Nanobody substitutions at the interface with HxsD

The target is the His-Xaa-Ser system protein HxsD from Xanthomonadales, possibly a single domain of it: MAPIRLSMDAGFFSAEVIARTAHRYTDHFFVELTSSDDVHVVTLTPKRDEVDSTSIEGRFRNDALDERLRERIRAETADLQVSLVQSALRQAMPTGPES

The starting nanobody, numbered sequentially along its chain, is: QVQLVESGGGLVQAGGSLRLSCAASGRTNSILTTGWFRQAPGKEREIVGAILWALGRTYYADSVRGRVTISRDYAQNTVYLQMNSLKPEDTAVYYCAASRIMNSNGELRESEVQYWGQGTQVTVSS

Modelled complex:
């Protein structure tokens, strides 16, 4: 079975994002990831002949965009958490359940 | 450039336990796998185990399976090797190793290693 090679821009995607994305594919593929300063190369090898590999590049790219969004959301909310702790240390923080 | 510094080696009695640490500095975003190799006197260097950095999947060589645990501290860029039920044949220099390659089964081959630590001696007395 022929491996599928995908190249992902390292300036746009962190190695961690691509590693997390690639792990979504381990049910049906052997996955190898090689990371460099310029590009992350993902190699997906179907585990069985009946594995459908059509559209895999498009699906992988969409999944990588989703993982990148998750990474950015985690980074953006970290500052709020720090600000909230600092406010609590100075005075009582208003009680507010999440909605 | 990545620097790997091992610590925690020493002398321990058979049946005992020891925890090794590997701190990475100069961090690159491209390190995907960190692991441990060991080399006993007169023998080839061999894998002990490895951990995939992103999701924490581990791999262990058969010779140590069930007796070692690899874990990571994500915030400190540190990987640990906990060794239990130590035997005299575990006596070796233990090396931290880092790679820009991730295999989904967690395996780390020596040929895939880009960065090595200086090594820390572990001696198990009978």
């Amino acid at each position: 079975m022929a491996p599928i090679r995908l190249s992902m821009d390292a300036g746009f995607f962190s190695a961690e994002v691509i590693a997390r994305t690639a792990h979504r594919y381990t049910d049906h593929f052997f996955v190898e990831l090689t990371s460099s300063d310029d590009v992350h190369v993902v190699t997906l090898t179907p585990k069985r002949d009946e594995v459908d590999s059509t559209s895999i590049e498009g699906r992988f790219r969409n999944d990588a965009l989703d993982e990148r969004l998750r990474e950015r959301i985690r980074a953006e909310t970290a500052d709020l958490q720090v600000s909230l702790v600092q406010s609590a240390l100075r005075q009582a923080m208003p009680t507010g359940p999440e909605s | 450039q990545v620097q790997l510094v091992e610590s925690g080696g020493g002398l321990v009695q058979a049946g005992g336990s020891l925890r090794l640490s590997c701190a990475a500095s100069g961090r690159t975003n491209s390190i995907l796998t960190t692991g441990w190799f060991r080399q006993a006197p007169g023998k080839e260097r061999e894998i002990v185990g490895a951990i995939l950095w992103a999701l924490g999947r581990t791999y262990y060589a058969d010779s140590v399976r069930g007796r070692v645990t690899i874990s990571r501290d994500y915030a400190q860029n540190t990987v640990y090797l906990q060794m239990n039920s130590l035997k005299p044949e575990d006596t070796a220099v233990y090396y931290c190793a880092a790679s820009r390659i991730m295999n989904s089964n967690g395996e780390l081959r020596e040929s895939e290693v880009q960065y090595w630590g200086q090594g820390t001696q572990v001696t198990v007395s009978s």

All structures and outcomes here come from prediction, and no affinity has been measured.

The first variant, Leu55Lys in CDR2, is strongly disfavored by the calculation. In the starting design, which serves as the parent, Leu55 rests against Arg20 and His23 on a target helix. With lysine, the complex cannot be placed reliably. A positive charge beside the target's arginine is a plausible cause.

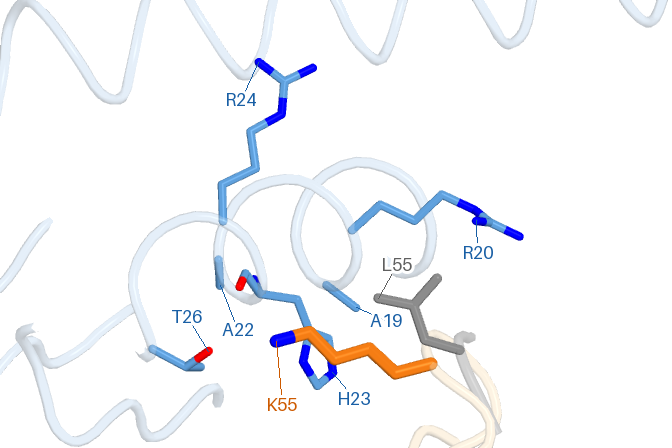
Leu55Lys is laid onto the parent's pose near target Arg20 and His23, with the old side chain gray, the new one orange and target residues blue. The close-ups each come from a single predicted structure, whose polar contacts are dashed; only those that persist from model to model count as bonds in the text.

With Leu32Trp in CDR1, the modelled interaction gets much weaker. The parent's leucine nestles among target Ala15, Leu33 and Ser35, where the helix lies beside a strand. The variant yields no dependable binding geometry, perhaps because the broad, rigid indole ring does not fit that space.

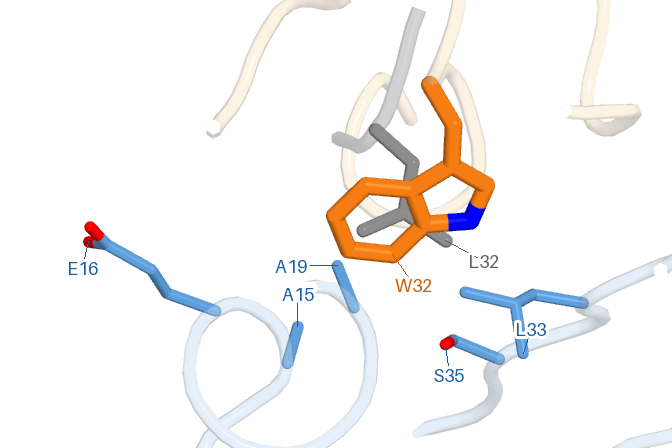
Leu32Trp is shown with target Ala15, Leu33 and Ser35.

Arg100Asn and Asn103Arg, made together in CDR3, rank higher. Position 100 keeps its main-chain hydrogen bond with target Ser35, and the asparagine side chain trades arginine's packing for a further bond to that residue's backbone. Asn103 only grazes target Val31 and Glu32, whereas Arg103 forms a salt bridge with Glu32. The added positive charge may help because the binder's own Glu112 starts out close to that glutamate, but neither substitution can be credited alone. This variant becomes the parent.

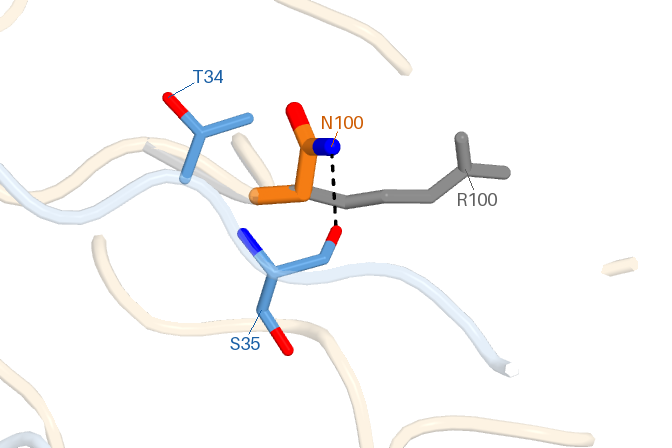
Arg100Asn is shown with target Thr34 and Ser35.

Ala54Pro in CDR2 is predicted to destabilize the complex. Ala54 touches target Glu16 and hydrogen-bonds through its backbone to Arg20. Proline keeps the Glu16 contact and reaches Ala19, but the Arg20 bond disappears, as does the bond from the binder's framework Tyr74 to Glu16. The ring restricts the backbone and probably shifts the loop.

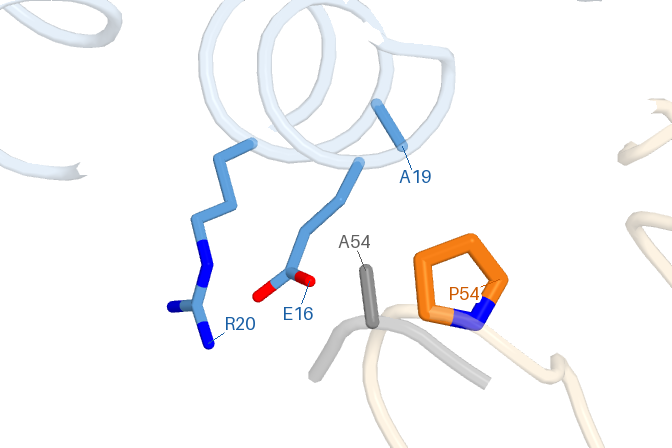
Ala54Pro is shown with target Glu16, Ala19 and Arg20.

Asn29Ile in CDR1 is inferior by the score. The asparagine merely brushes target Ala15 and Asp37, and isoleucine brushes only Ala15. Such faint contacts do not explain the decline, which might instead reflect the shape of the loop.

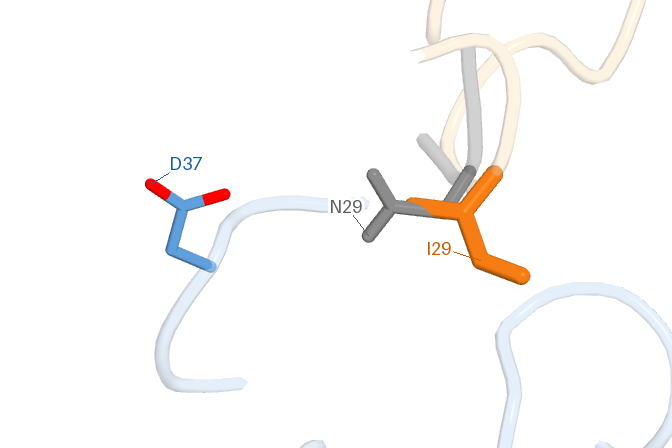
Asn29Ile is shown with target Asp37.

Asn100Phe leaves the ranking essentially unchanged. The main-chain pairing with target Ser35 survives. Phenylalanine cannot make asparagine's side-chain bond, but the backbones of binder residues 100 and 30 each gain a bond to Ser35, while Ser30 loses its packing there. Position 100 seems to contribute mainly through its backbone. Asparagine stays.

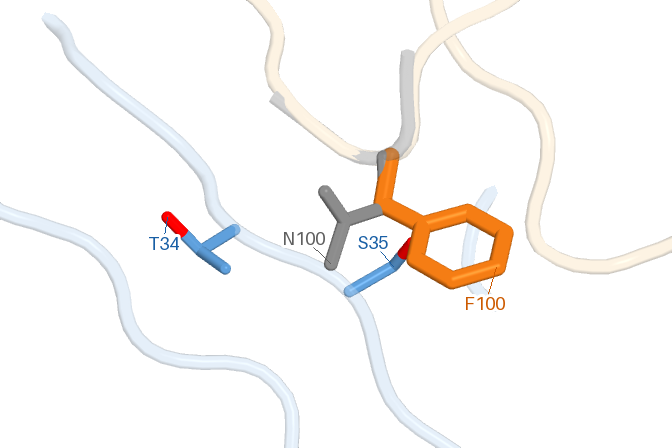
Asn100Phe is shown with target Thr34 and Ser35.

Leu32Ser ranks far lower. Serine hydrogen-bonds to target Ser35 but gives up leucine's packing against Ala15, Leu33 and Ser35. Elsewhere, the binder's Ala54 loses its bond to Arg20, while Ser30 and Asn100 pick up contacts with target Ser36 and Ser35, respectively. Since tryptophan also fares badly, the site appears to need a nonpolar side chain of moderate size.

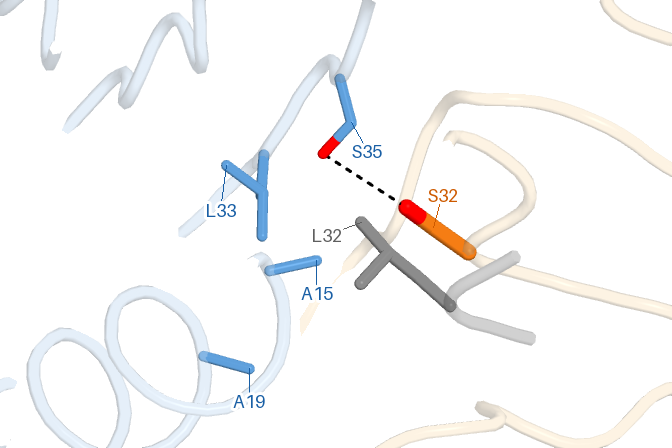
Leu32Ser is shown with target Ala15, Leu33 and Ser35.

The calculation is indifferent to Ser30Ile in CDR1. Serine lies against target Ser35, and isoleucine leans on neighboring Ser36 instead. Exchanging one contact for another at this polar edge apparently offers nothing, and the parent is kept.

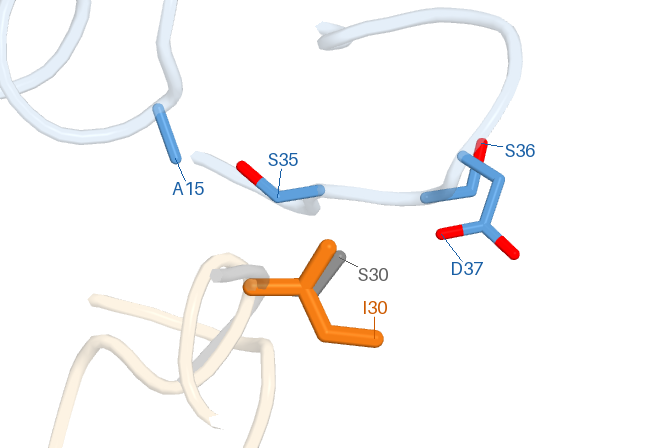
Ser30Ile is shown with target Ser35, Ser36 and Asp37.

Ser104Leu in CDR3 is predicted to destabilize the complex severely. Ser104 sits against target Val31 and bonds to its backbone through both main chain and hydroxyl. Leucine touches Thr26 and Val31 but makes neither bond. The damage spreads across the binder: Leu32 leaves target Ala15, Ala54 loses its bond to Arg20, and Tyr74 loses its bond to Glu16. The small serine probably lets CDR3 lie close along the target strand.

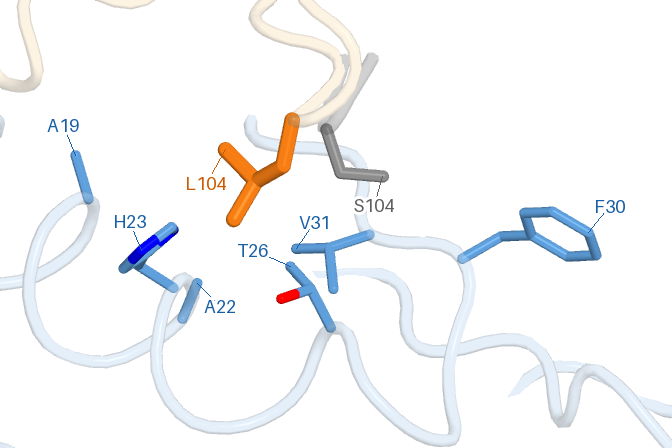
Ser104Leu is shown with target Thr26 and Val31.

Combining Ser30Tyr with Arg57Tyr in CDR2 gives about the same rank as the parent. Tyr30 extends serine's contact with target Ser35 to Ser36 and Asp37, and hydrogen-bonds to the aspartate. Tyr57 settles against target His23, which the arginine scarcely reaches. The extra contacts bring no predicted benefit, and neither substitution is kept.

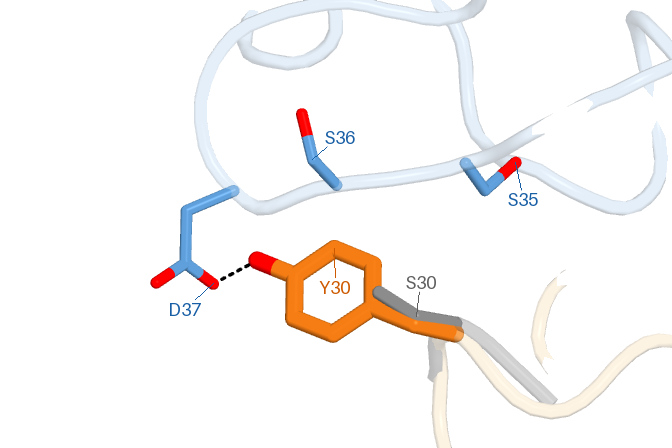
Ser30Tyr is shown with target Ser35, Ser36 and Asp37.

For Leu52Pro in CDR2, the modelled interaction is far weaker. Neither residue touches the target consistently, so the effect is probably indirect, with proline distorting the backbone that supports the loop. Binder Ala54 loses its bond to Arg20, Leu32 leaves Ala15 and Ser30 leaves Ser35, although Arg103 gains packing against target Glu32.

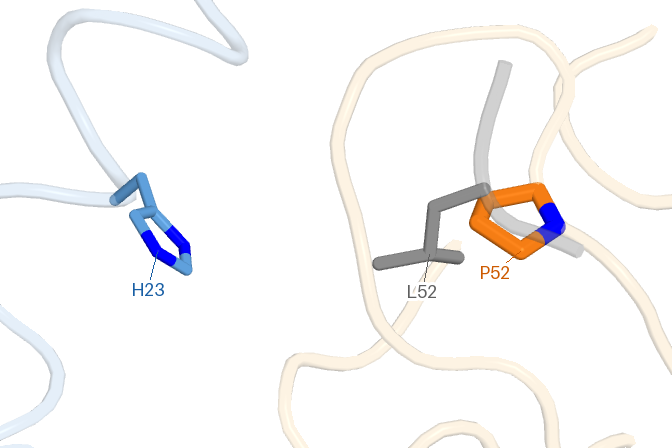
Leu52Pro is shown with target His23.

Arg27Lys in CDR1 makes no appreciable difference to the score. Lysine forms a salt bridge with target Asp37, which the parent's arginine only skims. The charge is conserved, and an ion pair at the rim may be worth little because water competes for both partners. Arginine remains.

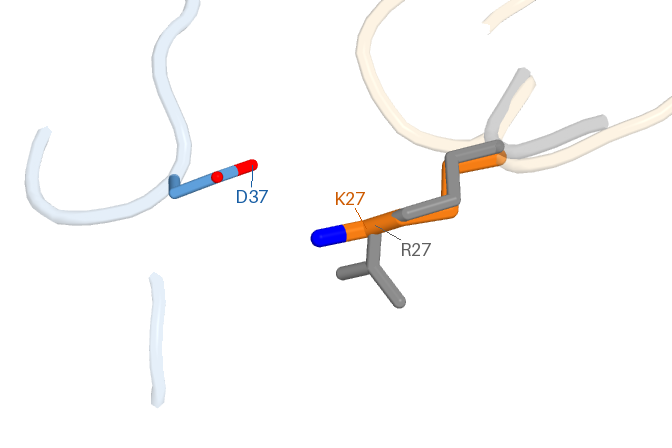
Arg27Lys is shown with target Asp37.

Ser30Tyr alone ranks level with the parent. Tyrosine again hydrogen-bonds to target Asp37 and lies against it and Ser36, but both position 30 and the binder's Leu32 lose their packing with Ser35. The gains and losses may cancel, and the substitution is not carried forward.

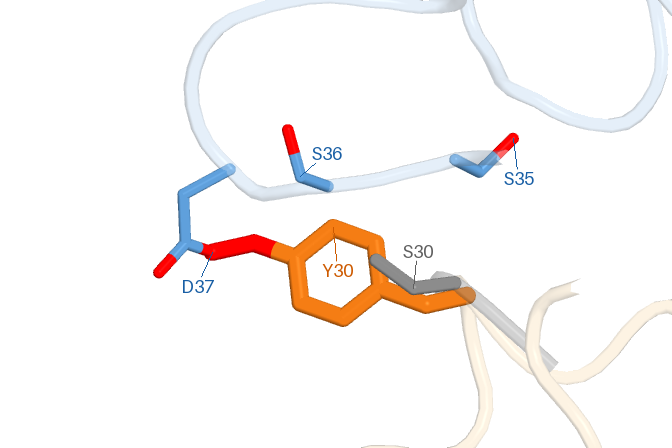
Ser30Tyr is shown with target Ser35, Ser36 and Asp37.

Ser104Tyr is disfavored by the calculation. Tyrosine preserves the main-chain pairing with target Val31, touches Ala22, His23, Thr26 and Val31, and bonds to the backbones of Ala19 and His23. It nevertheless lacks serine's hydroxyl bond to Val31. Both larger residues tried here lose that bond, and leucine, which also loses the main-chain pairing, fares worse. Close attachment to the strand seems to matter more than added surface.

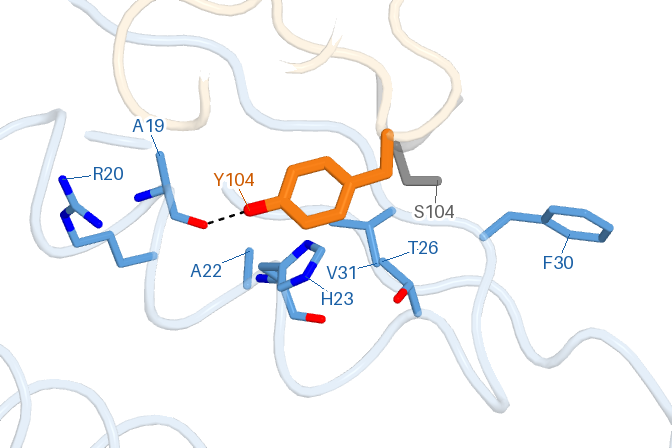
Ser104Tyr is shown with target Ala19, Ala22, His23, Thr26 and Val31.

Leu55Ile is superior by the score. Isoleucine meets the same target residues as leucine, Arg20 and His23, while the binder's Met102 loses its packing against Leu33. These contacts do not account for the gain, though branching nearer the backbone might steady the loop or improve the fit. Ile55 joins the parent.

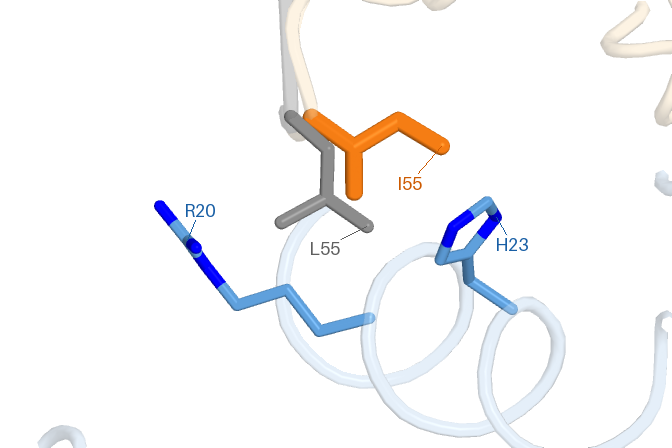
Leu55Ile is shown with target Arg20 and His23.

With Ser30Asn, the modelled interaction gets stronger. Asparagine retains serine's contact with target Ser35, adds Ser36 and hydrogen-bonds to Asp37. Tyrosine makes a bond to Asp37 without benefit, so that bond alone is an unlikely explanation. A compact polar side chain may fit this target loop more comfortably, though tyrosine is tested only in an earlier parent. Asn30 is carried forward.

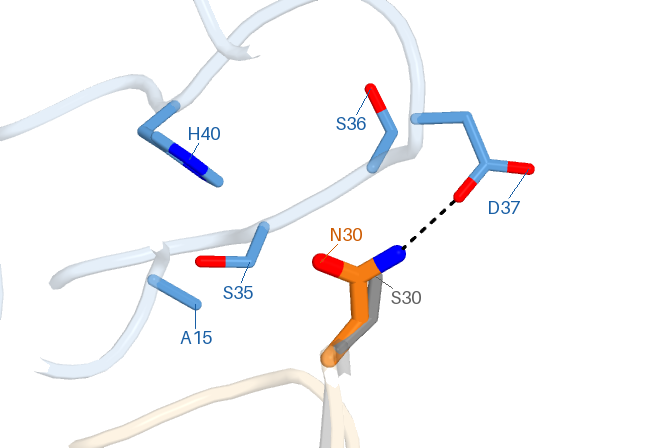
Ser30Asn is shown with target Ser35, Ser36 and Asp37.

Ile55Tyr together with Ile101Leu in CDR3 is neither favored nor disfavored. Tyr55 lies against target His23, as isoleucine does in the current parent, while Leu101 reduces isoleucine's contact with Thr34 to a light touch on Leu33 and Thr34. Binder Ala54 and Met102 gain packing against Ala19 and Leu33, respectively, but the Ala54 bond to Arg20 and Tyr74's hold on Glu16 vanish. The individual effects cannot be separated, and the parent stands.

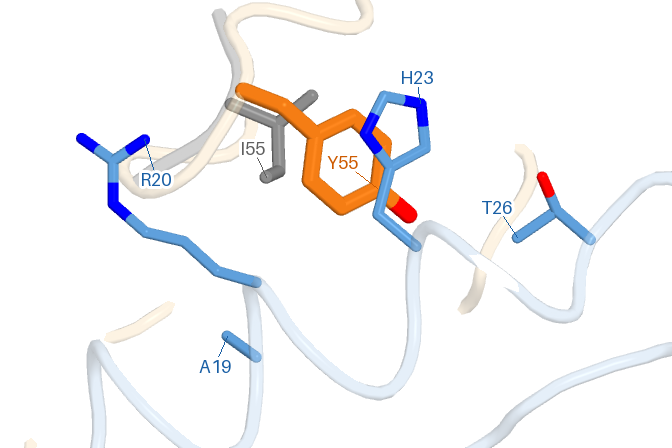
Ile55Tyr is shown with target Arg20 and His23.

Asn29Gly with Leu32Asp is far inferior by the score, and no trustworthy arrangement of the complex emerges. In the parent, Asn29 hardly reaches target Ala15 and Asp37, while Leu32 fills the space by Ala15, Leu33 and Ser35. Putting a charge in that largely nonpolar spot is the likelier problem, given the other results at position 32, but glycine may also loosen CDR1.

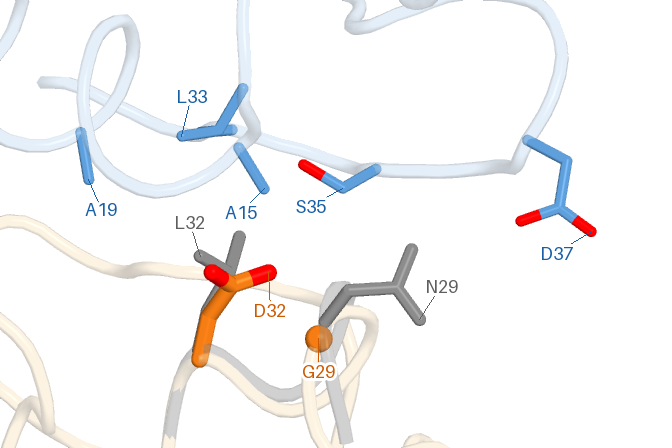
Leu32Asp and Asn29Gly are laid onto the parent's pose near target Ala15, Leu33, Ser35 and Asp37.

Asn100Phe, tried in the updated parent, again ranks about the same. Main-chain pairing with target Ser35 persists, and a backbone bond replaces the one from asparagine's side chain. Binder Asn30 adds a backbone bond to Ser35, and Met102 regains its packing against Leu33. The side chain at position 100 again seems secondary, and asparagine is retained.

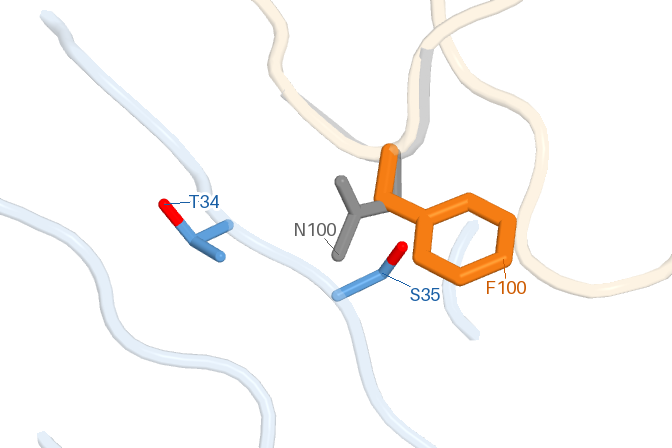
Asn100Phe is shown with target Thr34 and Ser35.

The best design carries Ser30Asn, Leu55Ile, Arg100Asn and Asn103Arg. It ranks far above the start, and its interface is predicted with confidence. Its sequence is: QVQLVESGGGLVQAGGSLRLSCAASGRTNNILTTGWFRQAPGKEREIVGAILWAIGRTYYADSVRGRVTISRDYAQNTVYLQMNSLKPEDTAVYYCAASNIMRSNGELRESEVQYWGQGTQVTVSS

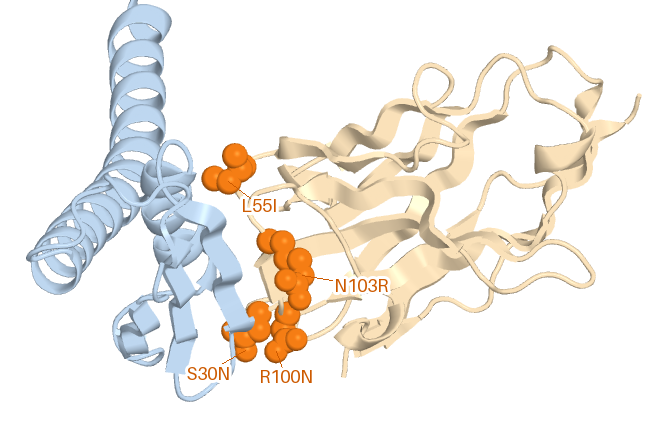
The final complex is shown with the target pale blue, the binder pale orange and side chains that differ from the start as orange spheres.

The predictions favor a binder that lays CDR3 along the target strand, pairing the backbones of binder residues 100, 102 and 104 with target Ser35, Leu33 and Val31. Position 104 does best as serine, whose hydroxyl also holds the strand, while position 100 accepts asparagine or phenylalanine. Ile101 covers target Thr34, Met102 reaches Ala19, and Arg103 offers a positive charge to Glu32, although its separate contribution is untested.

Against the helix, the calculation prefers leucine at binder position 32, beside target Ala15 and Leu33, and an uncharged, hydrophobic residue at 55, best of all isoleucine, against His23. Binder Ala54 and Tyr74 supply hydrogen bonds to Arg20 and Glu16. At the target's polar loop, a compact asparagine at binder position 30 is favored, and either arginine or lysine at 27 can pair with Asp37.

The predictions argue against a much larger, smaller or charged residue at binder position 32, lysine at 55, bulk at 104, proline at 52 or 54, and isoleucine at 29. They reward a close fit at the helix and strand more than extra contacts around them.